# Editing a minibinder against an archaeal flavodoxin-like domain-containing protein

Target sequence: MGDRLEIGIIHGSRWGAGLKCCSYLKEKFSSLGHDVKVTSVSETDPKTYTLPDILIISTPVYMSFSRMKVRRAAKAIAARGGGRAFAVLQTGGTEKIQRDRISLIMERQGWKRTAPTIKVLVSEKEKGELRPGWEEKISEFVDSVLSSKGK

Starting binder sequence: GEEEQYERIKAKLLGYKQKAEAELAKRGISDTPEGNLFFWKFMDAVMAMLAKEEPEAVAVFVKEVEEHY

Backbone model:
């Protein structure tokens, strides 16, 4: 009988790898009994976005450059709700997690990161496809998010 | 076409990224808070410049990134 959490997932993908990752995140968190809402950054008004218990931010990263619209939404949301939990999932072409700007934006406003930022690798050849191991990486991320939160 | 526009913006961004990385390395601030701030400000300025110079090509690049990743 664990506490049911409200989990919000905001993503910066349309038809690509990031959307697939967020769908799987929703499946995993929901299977553990939590309420999950997945929202595209394009359909999100940061001023009125309902603040969850945990905010997951998914962003594409290309050449160490995260999507500006995701960063702007994160900044506006972060200003409204310091002290809440968050974590970041990146989608990109290389293993290295460089310059995790979104985590910095959130932490500067007092939000608490509940898992290390992860990066799910996308295929360079097959548009929107993920490299093997992505499901396990996301499952471990979900466990880290929930374990660190504790409640 | 759109492939040429995408590849052109990609090449320009890569070039500017490499120049920024080299400057951070020269200053000894790679992967530090100071270096990260410099990098973000620089690349934001580069993207803004490219969006003014080649608005259609930048739009193609952003769309492809959003659809791929």
């Amino acid at each position: 009988m664990g506490d049911r959490l409200e989990i919000g997932i905001i993503h910066g993908s349309r038809w690509g790898a990031g959307l697939k990752c967020c769908s799987y995140l929703k499946e995993k968190f929901s299977s553990l009994g939590h309420d999950v809402k997945v929202t595209s950054v394009s359909e999100t008004d940061p001023k009125t976005y309902t603040l969850p218990d945990i905010l997951i931010i998914s962003t594409p990263v290309y050449m160490s450059f995260s999507r500006m619209k995701v960063r702007r939404a994160a900044k506006a949301i972060a200003a409204r709700g310091g002290g809440r939990a968050f974590a970041v999932l990146q989608t990109g072409g290389t293993e290295k997690i460089q310059r995790d700007r979104i985590s910095l934006i959130m932490e500067r406003q007092g939000w608490k990161r509940t898992a290390p930022t992860i990066k799910v690798l996308v295929s360079e050849k097959e548009k929107g496809e993920l490299r093997p191991g992505w499901e396990e990486k996301i499952s471990e991320f979900v466990d880290s998010v929930l374990s660190s939160k504790g409640k | 076409g759109e492939e040429e526009q995408y590849e052109r913006i990609k090449a320009k961004l890569l070039g500017y990224k490499q120049k920024a990385e080299a400057e951070l390395a020269k200053r000894g601030i790679s992967d530090t808070p100071e270096g990260n701030l410099f990098f973000w400000k620089f690349m934001d300025a580069v993207m803004a410049m490219l969006a003014k110079e080649e608005p259609e090509a930048v739009a193609v690049f952003v769309k492809e990134v959003e659809e791929h990743y």

All structures here were modeled, and every statement about binding is a prediction drawn from those models, not a measurement.

## E21->F/F39->E

The mutant scored below the starting design, which remained the template, the design on which edits were made. Binder E21 had formed a salt bridge with target R99, while F39 had lain against target S64 and R99. Exchanging the acid and the ring left no reliable pose, so neither edit could be blamed individually.

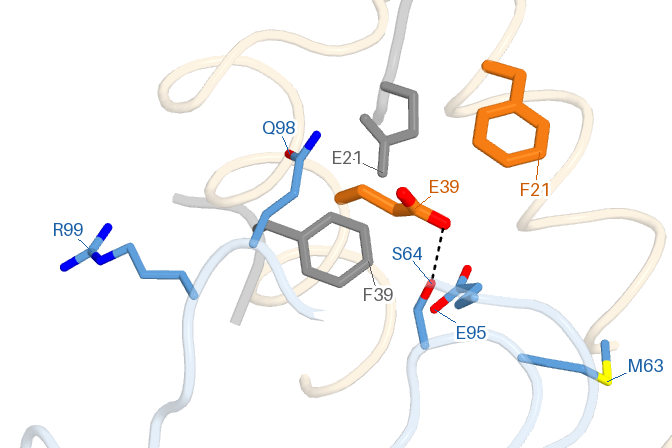
E21->F and F39->E near target M63, S64 and R99, with old side chains gray, new ones orange and target residues blue. Only one of the repeated predictions is pictured each time, with dashes for its possible hydrogen bonds; some don't hold up in repeat predictions, and the text doesn't count them.

## F61->I/Y69->K

Computed binding went down. In helix 3, binder F61 had rested on target Y62 and M63. The terminal Y69 had nestled among target P60, Y62, G92 and V122, with backbone hydrogen bonds to G18 and T91. The mutant could not be placed with confidence, plausibly because lysine was a poor substitute for a ring in that largely nonpolar site.

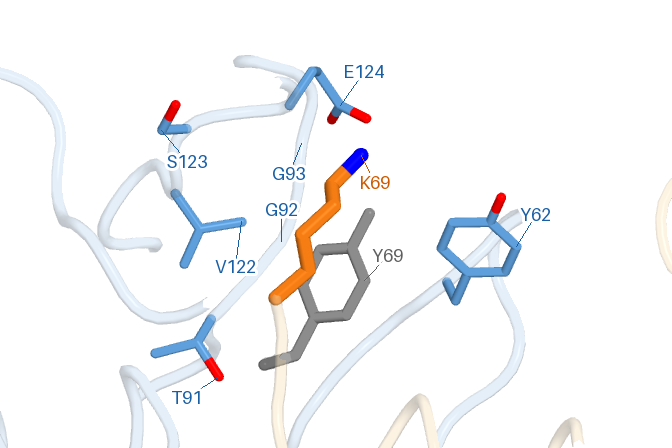
Y69->K, laid onto the template's pose, near target Y62, T91, G92 and V122.

## E66->F

This single edit scored below the template. Binder E66 had made a salt bridge with target R67 and a backbone hydrogen bond with R14. With phenylalanine the pose became uncertain, suggesting that this arginine-flanked spot favored an acid over a bulky ring.

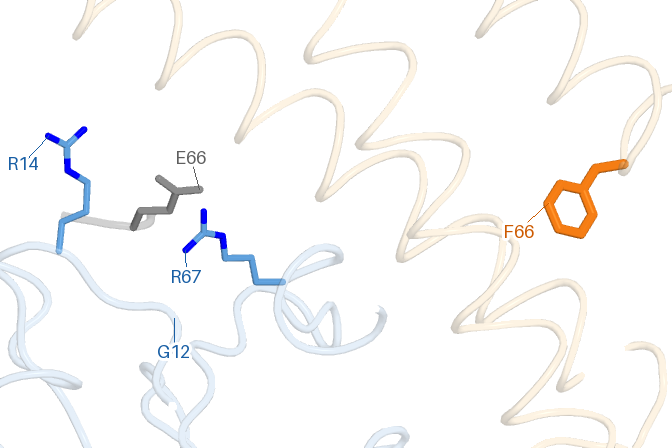
E66->F, laid onto the template's pose, near target G12, R14 and R67.

## D31->K

Computed binding stayed about level, and the template was retained. The edit turned a salt bridge with target K96 into a close approach of positive charges. Binder position 31 sat in a loop, where flexibility may have softened the repulsion.

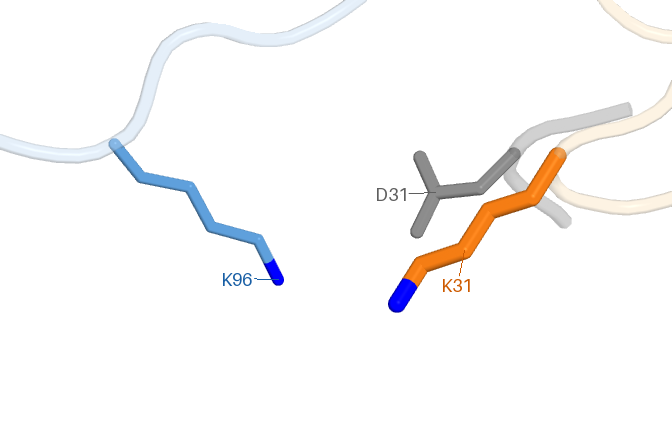
D31->K beside target K96.

## F39->W/E67->A

The mutant scored about the same as the template and was not kept. Binder W39 met target S64 and R99 just as phenylalanine had. A67 gave up the salt bridge to target K127 and only grazed W15 and G16. Unless the edits offset each other, neither the larger ring nor the lost bridge mattered much.

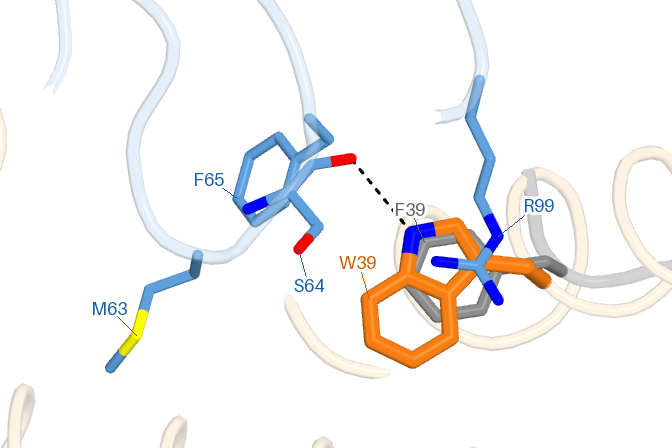
F39->W among target M63, S64, F65 and R99.

## V62->D/H68->R

Computed binding went up, and this mutant became the template. Binder V62 had made no lasting contact, whereas D62 formed a salt bridge with target R67. R68 still lay against target K127, despite their like charges, but lacked the histidine's hydrogen bonds to the A17 and S123 backbone. Binder E66 and Y69 gained backbone hydrogen bonds to target G16 and S13, respectively. The new bridge was an appealing explanation, though neither edit was tested alone.

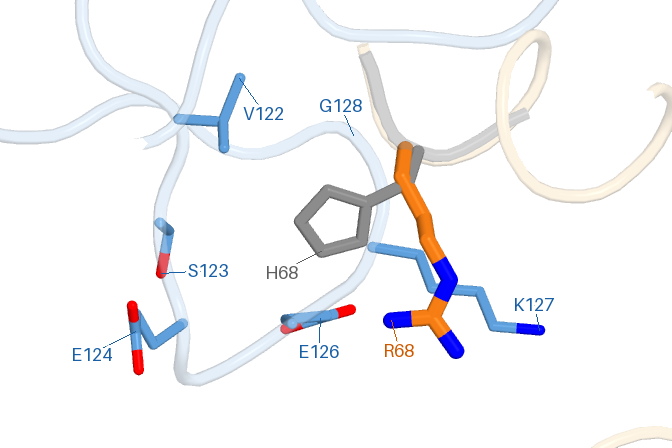
H68->R near target S123, E124 and K127.

## E64->K

The charge reversal scored below the template. Binder E64 had paired with target K127, but lysine found no stable partner, and binder E67 lost its own bridge to K127 as well. New contacts from binder residues 66 to 68 apparently did not make up for leaving that target lysine without these acids.

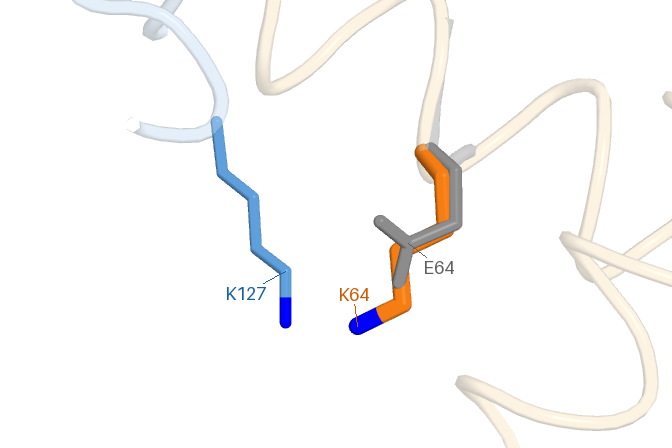
E64->K beside target K127.

## W40->D

This mutant scored above the template and replaced it. In helix 2, binder W40 had packed against target R99, R101 and L104. The much smaller aspartate sat against R71 and R101, taking over the R101 salt bridge from binder D44. Binder F39 also gained contact with target F65, although D44 lost it. An acid seemed to suit this arginine-rich patch better than a large ring.

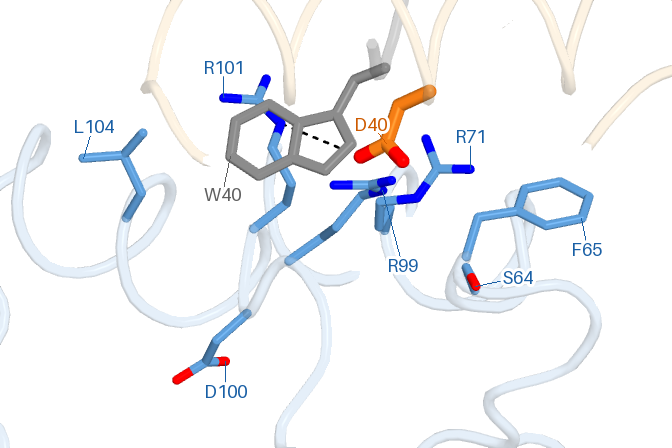
W40->D among target R71, R99, R101 and L104.

## L24->Y/V65->G

Computed binding fell sharply. Binder L24, in helix 1, had only brushed target R99, and tyrosine made no persistent contact. V65 had packed against target P60 and Y62, while glycine scarcely reached Y62, and binder E66 lost a hydrogen bond to the target R14 backbone. The glycine was the likelier culprit, since it removed nonpolar packing and tends to loosen helices.

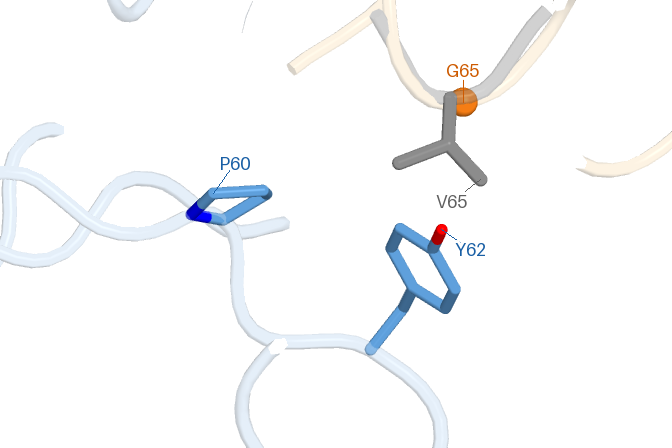
V65->G near target P60 and Y62.

## D44->Y/D62->S

The pair scored far below the template. Binder Y44 lay against target F65, M68 and R71 and hydrogen-bonded to R71 and the S66 backbone, but could not keep the aspartate's salt bridge to R71. S62 lost the bridge to target R67, and binder V65 and E66 also shed contacts. Neutralizing these acids probably cost more than the tyrosine's packing returned.

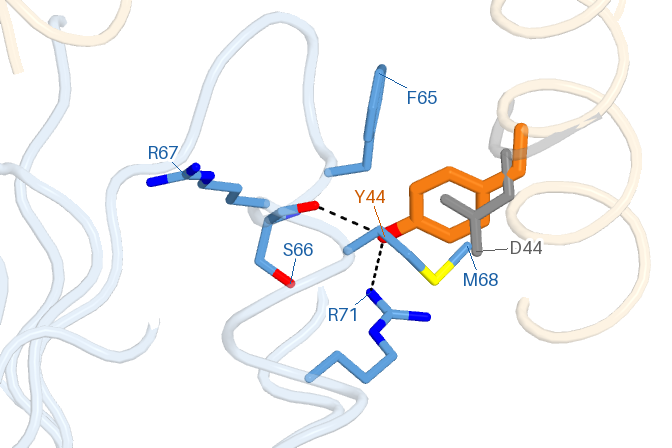
D44->Y among target F65, S66, M68 and R71.

## N36->D

Computed binding was essentially unchanged, so the edit was dropped. Binder N36 had rested against target R99; aspartate added a salt bridge to it and contact with R101. The contacts did not explain why this brought no gain.

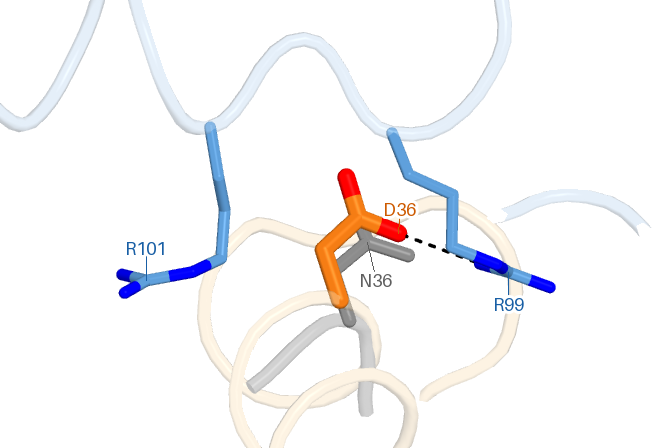
N36->D beside target R99 and R101.

## F61->Q/R68->E

The mutant scored far below the template and had no dependable pose. Binder F61 had packed on target Y62, and R68 against K127. An acid near that lysine looked sensible by charge alone, but any benefit could have been masked by losing the ring at 61, which was also replaced in the unfavorable F61->I/Y69->K.

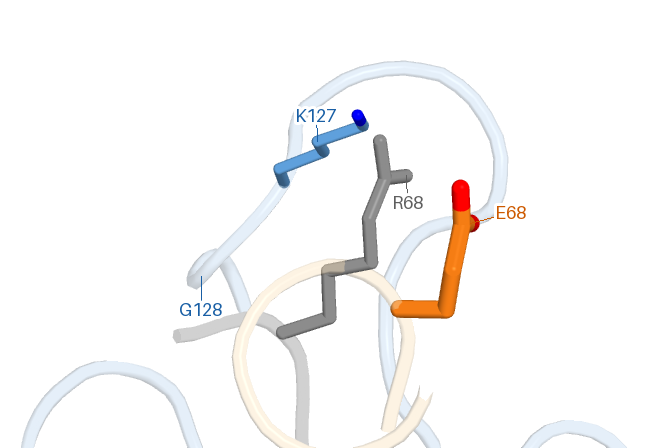
R68->E near target K127 and G128.

## D44->E/E67->K

Computed binding rose, and both edits were carried forward. The longer binder E44 reached target F65 as well as M68, though its R71 salt bridge was not evident in this model. K67 kept contact with target W15 and K127 but lost the K127 bridge and a backbone hydrogen bond to G128. Binder K63 gained contact with target W15, while F39 and M47 left F65. These mixed changes did not clearly explain the gain, but again suggested that the bridge from position 67 was dispensable.

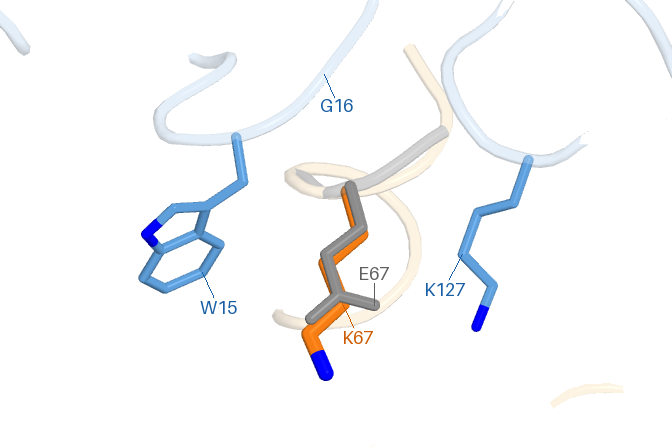
E67->K near target W15, G16 and K127.

## L37->N/A48->E

These helix 2 edits scored above the template, and the mutant took its place. Binder L37 had made only glancing contact with target R101, whereas asparagine hydrogen-bonded to it. E48 just reached target M68, where alanine had had no steady partner, and binder M47 settled against target F65 and M68. Both the polar partner for the arginine and the added packing may have helped.

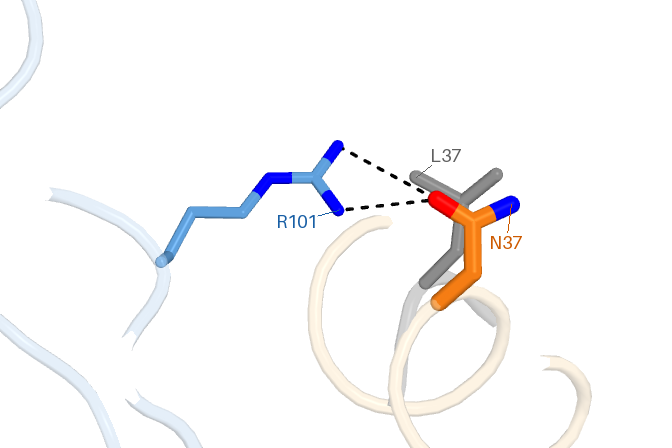
L37->N beside target R101.

## K17->I/R68->K

Computed binding dropped steeply. In helix 1, binder I17 packed on target M63 as lysine had. K68 traded the arginine's contact with target K127 for a salt bridge to E124. Elsewhere, binder N37 lost its hydrogen bond to target R101, K63 left W15, and E66 lost its hydrogen bond to the R14 backbone. Those scattered losses may have outweighed the new bridge.

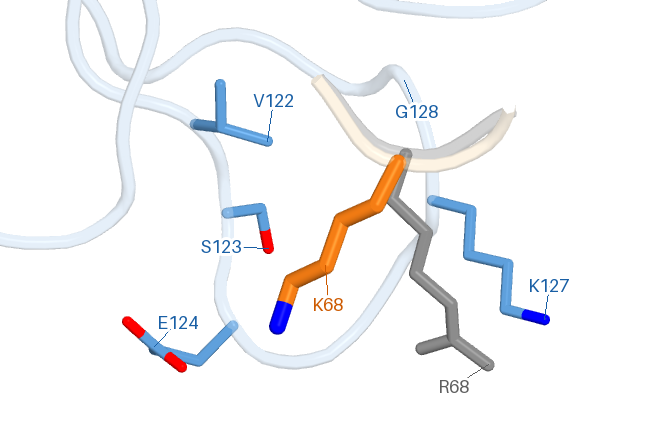
R68->K near target E124, K127 and G128.

## E48->K/E64->T

This mutant scored below the template. Neither new side chain held a target contact, so binder position 48 no longer touched target M68 and position 64 no longer bridged to K127. Binder E66 and R68 gained contacts, but E44 lost an R71 salt bridge present in the template, M47 left M68, and K63 left W15. The result agreed with E64->K, though the edit at 48 may have contributed.

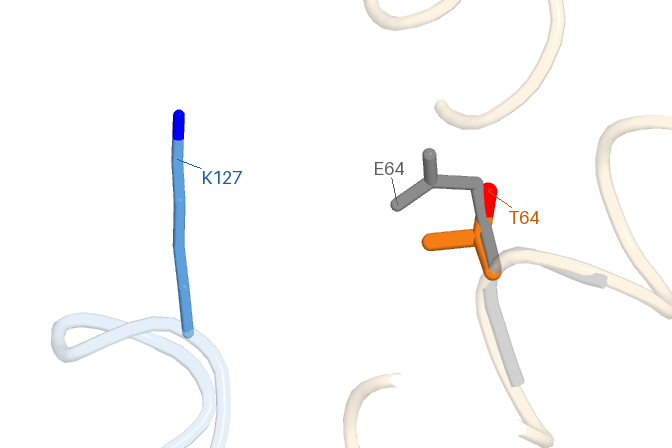
E64->T beside target K127.

## K17->I/E64->H

Computed binding went down by a large margin. Binder I17 again kept contact with target M63, while H64 lost the K127 bridge. Despite new contacts from binder L13 and E66, F39 left target S64, E44 left F65, and K63 left W15. Both mutants carrying I17 fell far, hinting that the lysine offered more than packing, but that edit was never isolated.

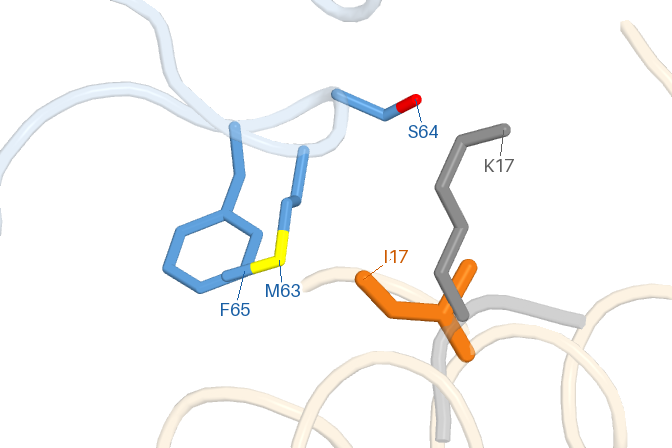
K17->I near target M63, S64 and F65.

## The final design and what the target favored

The best design carried L37->N/W40->D/D44->E/A48->E/V62->D/E67->K/H68->R. It scored far above the starting design, with a confidently predicted interface.

Final binder sequence: GEEEQYERIKAKLLGYKQKAEAELAKRGISDTPEGNNFFDKFMEAVMEMLAKEEPEAVAVFDKEVEKRY

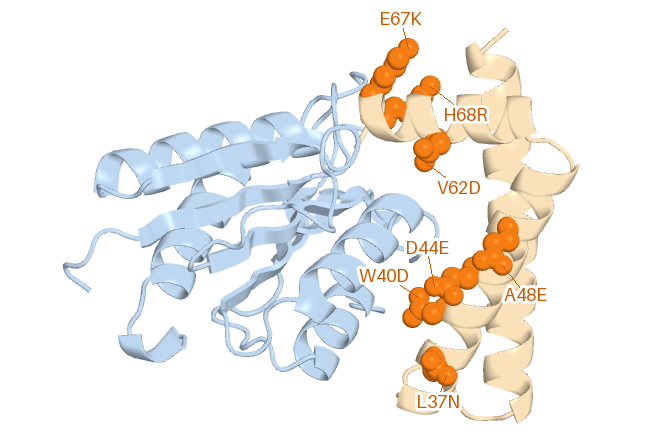
The final complex, with the target pale blue, the binder pale orange and side chains that differ from the start as orange spheres.

The predictions favored acidic and polar side chains facing the target's basic residues. On helix 2, binder D40 paired with target R71 and R101, E44 with R71, and N37 hydrogen-bonded to R101. On helix 3, D62 paired with target R67, E66 with R14 and R67, and E64 with K127. Single edits gave the clearest support for acids at binder positions 40, 64 and 66.

Between these charges, the models favored nonpolar packing: binder F39 against target S64 and R99, M43 and M47 against F65, F61 and V65 against Y62, and Y69 among P60, Y62, G92 and V122. Support for F39, F61, V65 and Y69 came from paired edits, while M43 and M47 went untested.

The predictions argued against rings at binder positions 40 and 66 and against losing the acid at 64. More tentatively, they disfavored glycine at 65, neutralizing 44 and 62 together, and replacing K17 or R68. Salt bridges were not equally valuable: those from positions 31 and 67 appeared expendable, and adding one at 36 left computed binding about where it was.